The target is a MobA-like NTP transferase domain-containing protein from Actinomycetes.

Target sequence: MSSVHAVLLAGGAGSRLEGRDKALLIRQGRTLLDHWTAALDERGVTGVVVGPAHLRPHLPVHLRLTREQPPLSGPAAAVCAGVRALPPAATDEPDAAVLLLSVDTVDPGPLLDWLRPRLPVLRPDGHDAVVPQDAHGRLQMLSCAVRLAWLGQRVERLEPSQAAGKSLRWLIDGVSAAHPVLPSEMGNDVDTAEDARRHSIELPPAEGPI

The starting design is a three-helix minibinder of 68 residues: SEEWEEALAKIRAAPHEYYGEEGVSAEETDADVKEAAQETIEEKAEEGVSAEEALKELLDFYEKVFVQ

A model of the two together, with the target as the first chain:
Amino acid sequence: MSSVHAVLLAGGAGSRLEGRDKALLIRQGRTLLDHWTAALDERGVTGVVVGPAHLRPHLPVHLRLTREQPPLSGPAAAVCAGVRALPPAATDEPDAAVLLLSVDTVDPGPLLDWLRPRLPVLRPDGHDAVVPQDAHGRLQMLSCAVRLAWLGQRVERLEPSQAAGKSLRWLIDGVSAAHPVLPSEMGNDVDTAEDARRHSIELPPAEGPI
Amino acid sequence: SEEWEEALAKIRAAPHEYYGEEGVSAEETDADVKEAAQETIEEKAEEGVSAEEALKELLDFYEKVFVQ
Repeated sequence: MSSVHAVLLAGGAGSRLEGRDKALLIRQGRTLLDHWTAALDERGVTGVVVGPAHLRPHLPVHLRLTREQPPLSGPAAAVCAGVRALPPAATDEPDAAVLLLSVDTVDPGPLLDWLRPRLPVLRPDGHDAVVPQDAHGRLQMLSCAVRLAWLGQRVERLEPSQAAGKSLRWLIDGVSAAHPVLPSEMGNDVDTAEDARRHSIELPPAEGPI
Repeated sequence: SEEWEEALAKIRAAPHEYYGEEGVSAEETDADVKEAAQETIEEKAEEGVSAEEALKELLDFYEKVFVQ
């Protein structure tokens, strides 16, 4: 079975909610980040987290933390930084996958379990990517999987500054992709206080949003 | 400073593939940029770059990439 790697975006614009770091919000006694890292570990998915340095104490030792430079250079730059932080040998495996993920996704386990049976299409003579669509046909770029050899070559050919300000669609432009429909319950993100309450995420009222 | 406020205004005005599928509020954008500035200043201090120069470099970068 081909290896599966992850690039988990845990920073960038929109990484805060009411002045608090979303990755460190508590759900069921654990940070959102810990829910993610635990789900990845349970499924044998190795990875890199892309986010600010203050996340380091909240990550297990075996997960690397990296950051796009300068910070807030956009999601393409963040993914490039994550890919560059993966083990170099990983890009030599022709069927290896990298998952592009966001800490904002509330239920990591179900999403990972949904993606896994779809990964076998990722082959040199198959698809380069699985980019889910929602019920309205909108592509879900941070719930996707890409053939790591393809993405690694793409990233290797870029000067570090070229990805700045670019979208993930720009970054993976040219892939042969499958677009399975993502169940709506797996696409839930935390963007507002209402989202947090809906998913039992703690938002203490102390000190206010500063 | 005036330069800081100008940069924030330019970032807010730019069309934002930068922020993923949904835009962020102006308040959240200000907080994110302030955090990025502090992070950049700390990193550049390790290279001997002053806080003022580090901030100028960051603001020039955002203007070049997101406002042009």

The site consists mostly of target loops: Gly12 to Gly19, Arg67 to Gly74, and smaller patches around Ala53 and Ala164. All structures and binding outcomes here are computed, not measured.

A quick pass on the first trial, Ala31→Glu + Asp32→Tyr + Glu43→Leu, predicts weaker binding than the start. The binder's Asp32 had rested against target Ala13 and Leu72 and hydrogen-bonded to the Gly14 backbone, while its Glu43 bonded to target Gln69 and its Ala31 grazed target Arg16. The variant cannot be placed reliably. Tyrosine may be too bulky at 32, but no single change can be blamed.

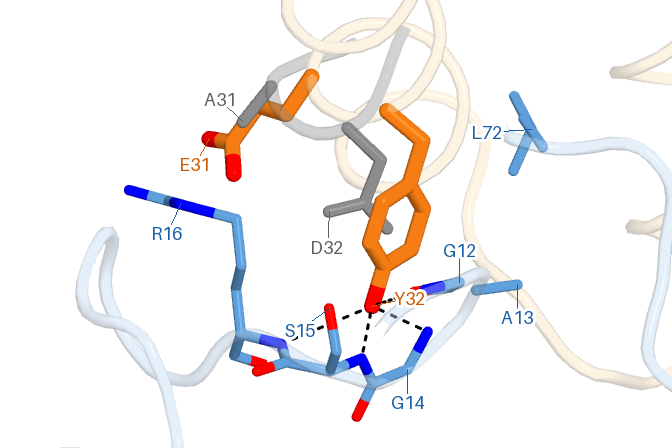
Asp32→Tyr and Ala31→Glu near target Ala13, Gly14, Arg16 and Leu72, with old side chains gray, new ones orange and target residues blue. Only one of the repeated predictions is pictured each time, with dashes for its possible hydrogen bonds; a bond that most other predictions lack is treated as absent in the text.

Pro15→Leu + Val24→Thr is likely beneficial for binding relative to the start. Leu15 now brushes target Leu72, while Thr24, in a binder loop, touches target Gly14 more lightly than valine did. Binder Tyr18 and Tyr19 gain hydrogen bonds to the target backbone at Gly165 and Gly74, respectively. Removing proline may let helix 1 settle better, though neither change is tested alone. Both are kept.

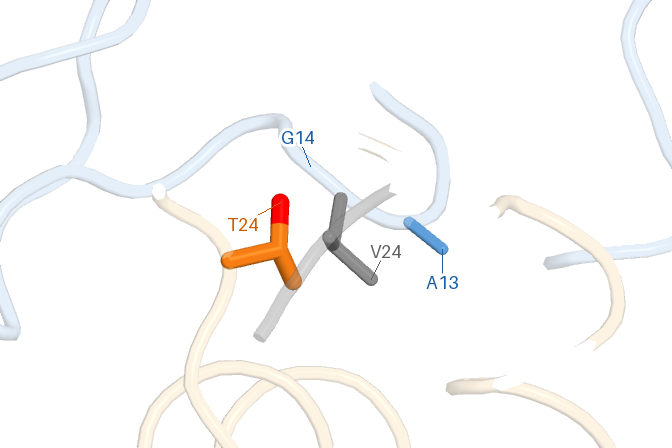
Val24→Thr beside target Ala13 and Gly14.

In terms of predicted binding, Leu58→Glu is a large step backward from the best design so far. Leu58, in helix 3, had lain against target Pro70, and the variant has no dependable pose. Replacing a nonpolar contact with a charge seems costly, at least in this version of the binder.

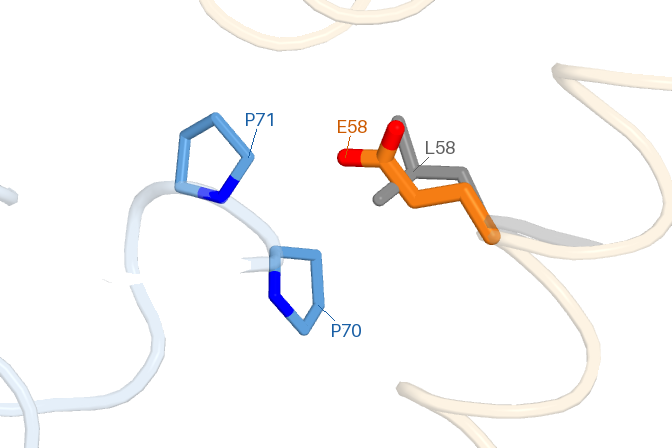
Leu58→Glu beside target Pro70 and Pro71.

As I read the prediction, Ala36→Thr + Tyr62→Glu is a heavy loss for binding. Ala36 had fitted against target Pro71 and Leu72, and Tyr62 had bonded to the Pro71 backbone while touching Leu72. No convincing complex emerges. Crowding at 36, loss of the ring at 62, or both could be responsible.

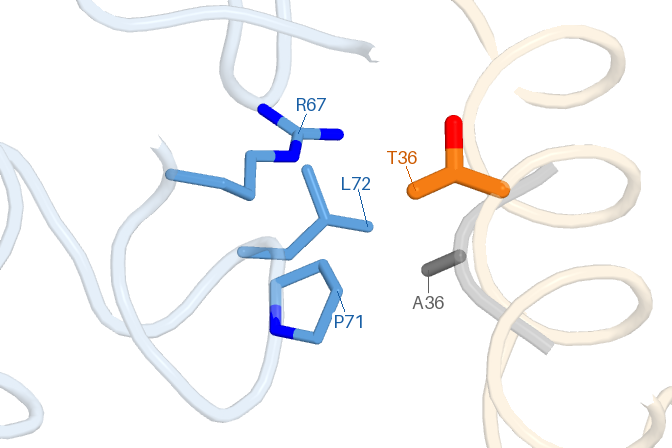
Ala36→Thr laid onto the earlier design's pose, near target Arg67, Pro71 and Leu72.

The Ala31→Gln + Tyr62→Ile variant, set against the best design so far, is modelled as a far weaker binder. Ala31 had been touching target Arg16, and the new pose is uncertain. Isoleucine is hydrophobic but lacks tyrosine's reach and its hydroxyl for bonding to target Pro71. Both replacements of Tyr62 fare badly, suggesting that it matters, although each comes with another change.

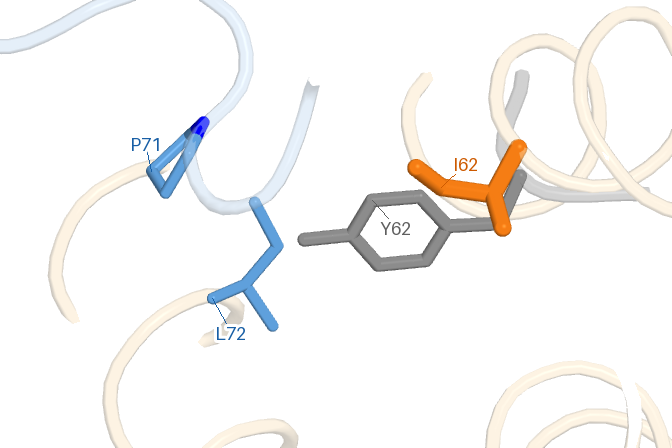
Tyr62→Ile beside target Pro71 and Leu72.

At a glance, Glu28→Asp is predicted to help binding. In helix 2, Glu28 had hydrogen-bonded to the backbone of target Glu18. Aspartate keeps that bond, adds one to the Gly19 backbone, and settles against Arg16 and Leu17. With the charge unchanged, the shorter side chain apparently fits this target loop better. It is carried forward.

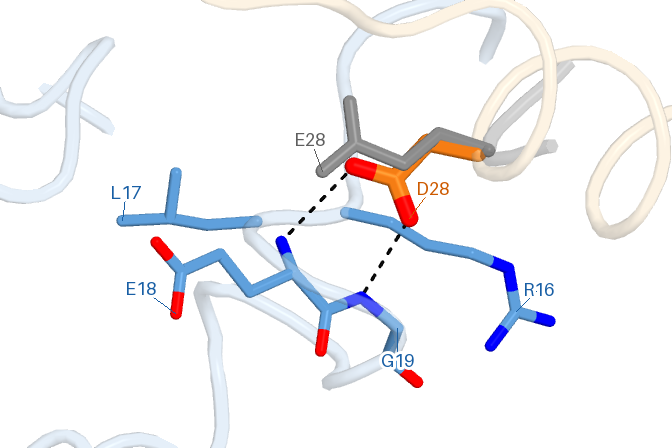
Glu28→Asp with target Arg16, Leu17, Glu18 and Gly19.

Asp28→Glu + Phe66→Leu is expected to be highly detrimental to binding. The restored glutamate only skims target Arg16 and Glu18. In helix 3, Phe66 had covered target Ser73 and Gly165, where leucine makes just glancing contact. The reversal undoes the preceding gain, and losing a flat ring against small residues probably adds to the cost.

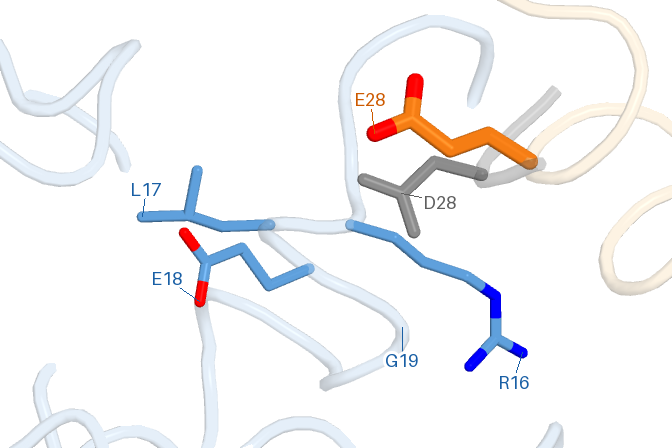
Asp28→Glu with target Arg16, Leu17, Glu18 and Gly19.

For computed binding, Lys34→Glu + Glu43→Arg is an improvement over the best design so far. Glu43 had by now no stable target contact, whereas the longer arginine lies against target Gln69 and hydrogen-bonds to it. Position 34 has no lasting contact either way. Binder Thr24 gains a bond to the target's Gly14 backbone, while binder Glu39 loses one to target Ala53. Arg43 offers a plausible but unisolated explanation, and both changes stay.

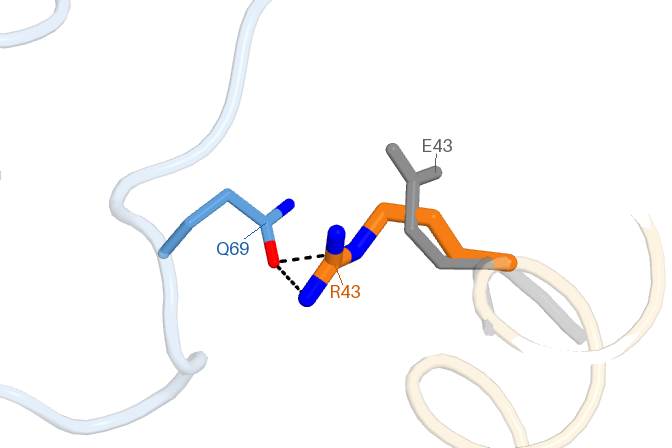
Glu43→Arg beside target Gln69.

The way I see it, Ala7→Leu + Glu22→Gln + Leu58→Glu is a predicted gain for binding. Neutral Gln22 meets target Ala13, where glutamate had no steady partner, and position 7 remains without one. Binder Tyr18 gains contact with target Gly74, and binder Tyr19 with target Gly12 and Leu72, although hydrogen bonds to the target backbone at Gly19, Gly74 and Gly165 disappear. Glu58 rests on target Pro70 as leucine did. The contacts do not explain why a change so damaging alone is now tolerated. All three are kept.

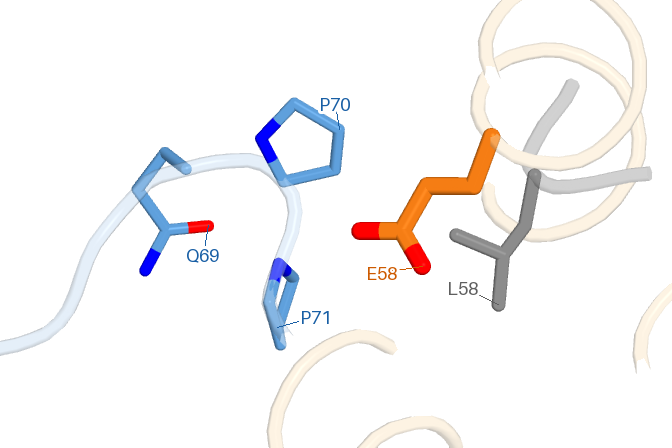
Leu58→Glu with target Gln69, Pro70 and Pro71.

Against this new best design, the Asp28→Leu + Asp32→Ser + Thr40→Ile variant is predicted to bind much more weakly. Both aspartates had contacted target Arg16, Asp32 through a salt bridge, and their replacements hardly reach the target. Binder Tyr19, Gln22 and Thr24 also lose contacts along target Gly12 to Gly14. Ile40 sits more firmly on target Pro71 than threonine did, which seems too little to compensate.

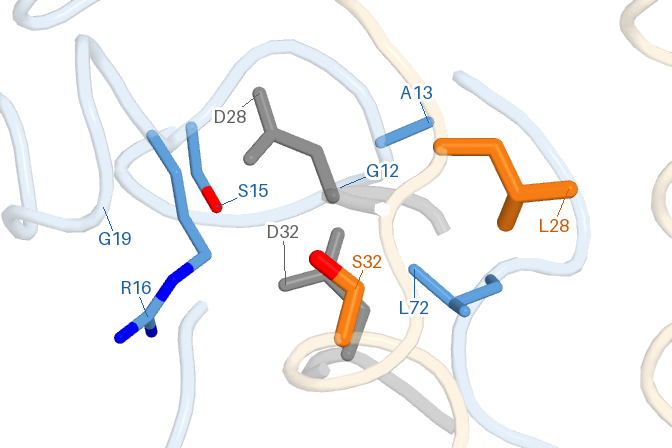
Asp32→Ser and Asp28→Leu near target Ala13, Arg16 and Leu72.

A quick look at Tyr19→Glu + Asp32→His shows a severe drop in modelled binding. Tyr19 had spanned target Gly12, Ala13 and Leu72 and bonded to the Leu72 backbone, whereas glutamate retains only Ala13. His32 still touches target Arg16 and Leu72 and adds a hydrogen bond to Ser15, but forfeits the salt bridge. Either the missing tyrosine or the missing charge at 32 could account for this.

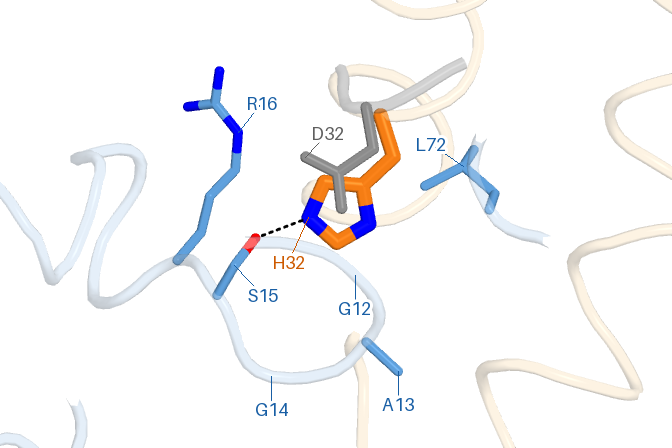
Asp32→His near target Ser15, Arg16 and Leu72.

Glu39→Lys is likely very harmful to binding relative to the best design so far. There, Glu39 forms a salt bridge with target Arg67 and again bonds to the Ala53 backbone. The lysine variant finds no reliable placement. This single change argues for an acid here, since a positive charge would presumably repel Arg67.

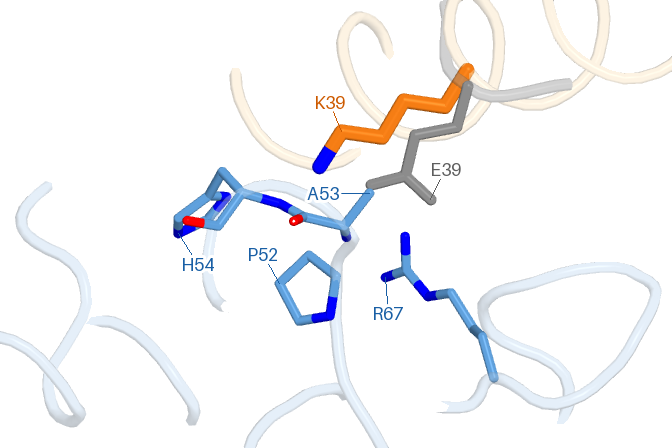
Glu39→Lys laid onto the earlier design's pose, near target Ala53, His54 and Arg67.

In terms of expected binding, Leu15→Tyr + Asp28→Pro is a major step backward. Position 15 shifts from target Leu72 to Ala13, and position 28 from target Arg16 to Leu72. Binder Tyr18, Tyr19 and Gln22 each lose a contact. The larger ring might displace helix 1, or proline might disturb helix 2.

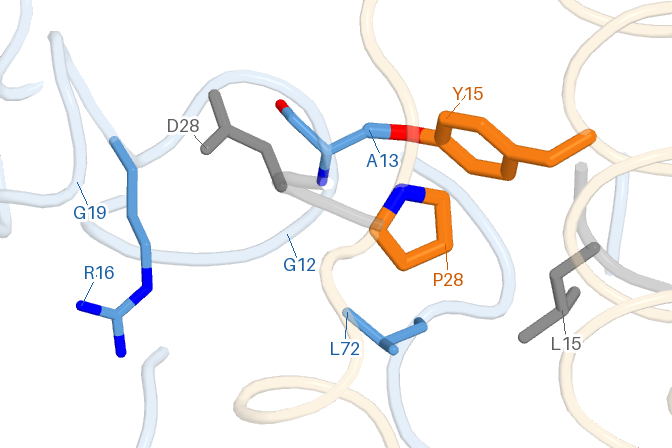
Leu15→Tyr and Asp28→Pro near target Ala13, Arg16 and Leu72.

I read Ala36→Gly + Glu39→Tyr as a large loss in predicted binding. Glycine gives up alanine's close fit against target Pro71 and Leu72 and may loosen the helix. Tyr39 leans on target Arg67 and Pro71 but cannot form a salt bridge, and the bridge between binder Glu35 and target Arg16 also goes.

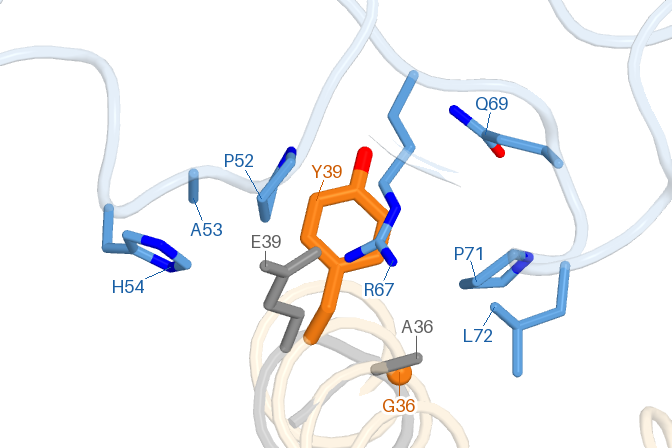
Glu39→Tyr and Ala36→Gly near target Ala53, Arg67, Pro71 and Leu72.

The Tyr18→Asn + Asp28→Tyr + Ala31→Asp variant is computed to be a far weaker binder than the best design so far. Tyr18 had covered target Gly74 and Gly165, while asparagine just grazes Gly165. Asp31 keeps alanine's contact with target Arg16, but Tyr28 leaves Arg16 for target Gly12, Ala13 and Leu72, exactly the partners that binder Tyr19 loses. The new ring seems to displace an existing one in a shifted pose.

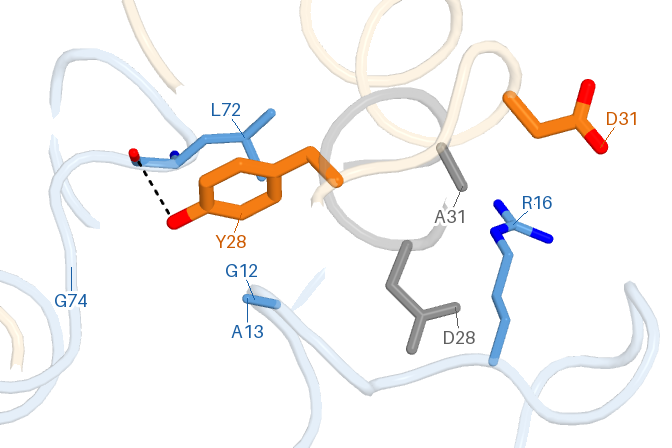
Asp28→Tyr and Ala31→Asp, with the old binder laid onto the new pose, near target Gly12, Ala13, Arg16 and Leu72.

The best design overall carries Ala7→Leu + Pro15→Leu + Glu22→Gln + Val24→Thr + Glu28→Asp + Lys34→Glu + Glu43→Arg + Leu58→Glu. It is predicted to bind far better than the start, with a confidently modelled interface.

Final sequence: SEEWEELLAKIRAALHEYYGEQGTSAEDTDADVEEAAQETIERKAEEGVSAEEALKEELDFYEKVFVQ

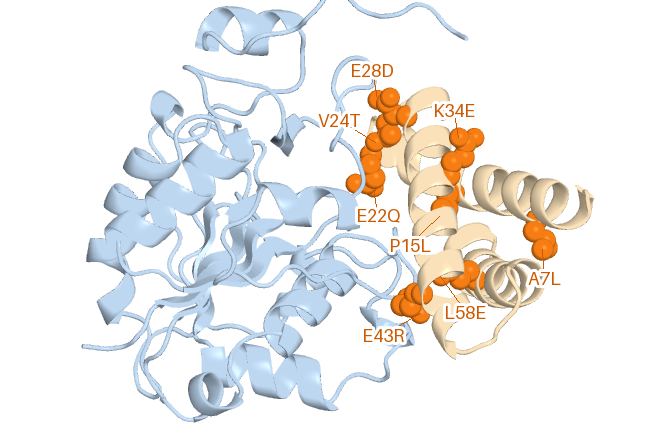
The whole final complex, with the target pale blue, the binder pale orange and side chains that differ from the start as orange spheres.

The predictions favor acids along binder helix 2 facing the target's arginines: Asp28, Asp32 and Glu35 toward Arg16, and Glu39 toward Arg67. Single changes support the short acid at 28 and the negative charge at 39, while the other preferences are inferred from combined changes and contacts. Around target Pro71 and Leu72, the favored binder has nonpolar Leu15 and Val33, a small Ala36, and tyrosines at 19 and 62 that hydrogen-bond to the backbone. Its aromatic Tyr18, Phe61 and Phe66 cover small target residues, and polar Gln22, Thr24 and Arg43 meet target Ala13, Gly14 and Gln69, respectively.

The predictions weigh against reversing the charge at 39, removing the acids at 28 and 32, resizing Ala36 or stripping the interface's aromatic rings. Glutamate at 58 calls for caution, as its effect appears to depend on the rest of the binder.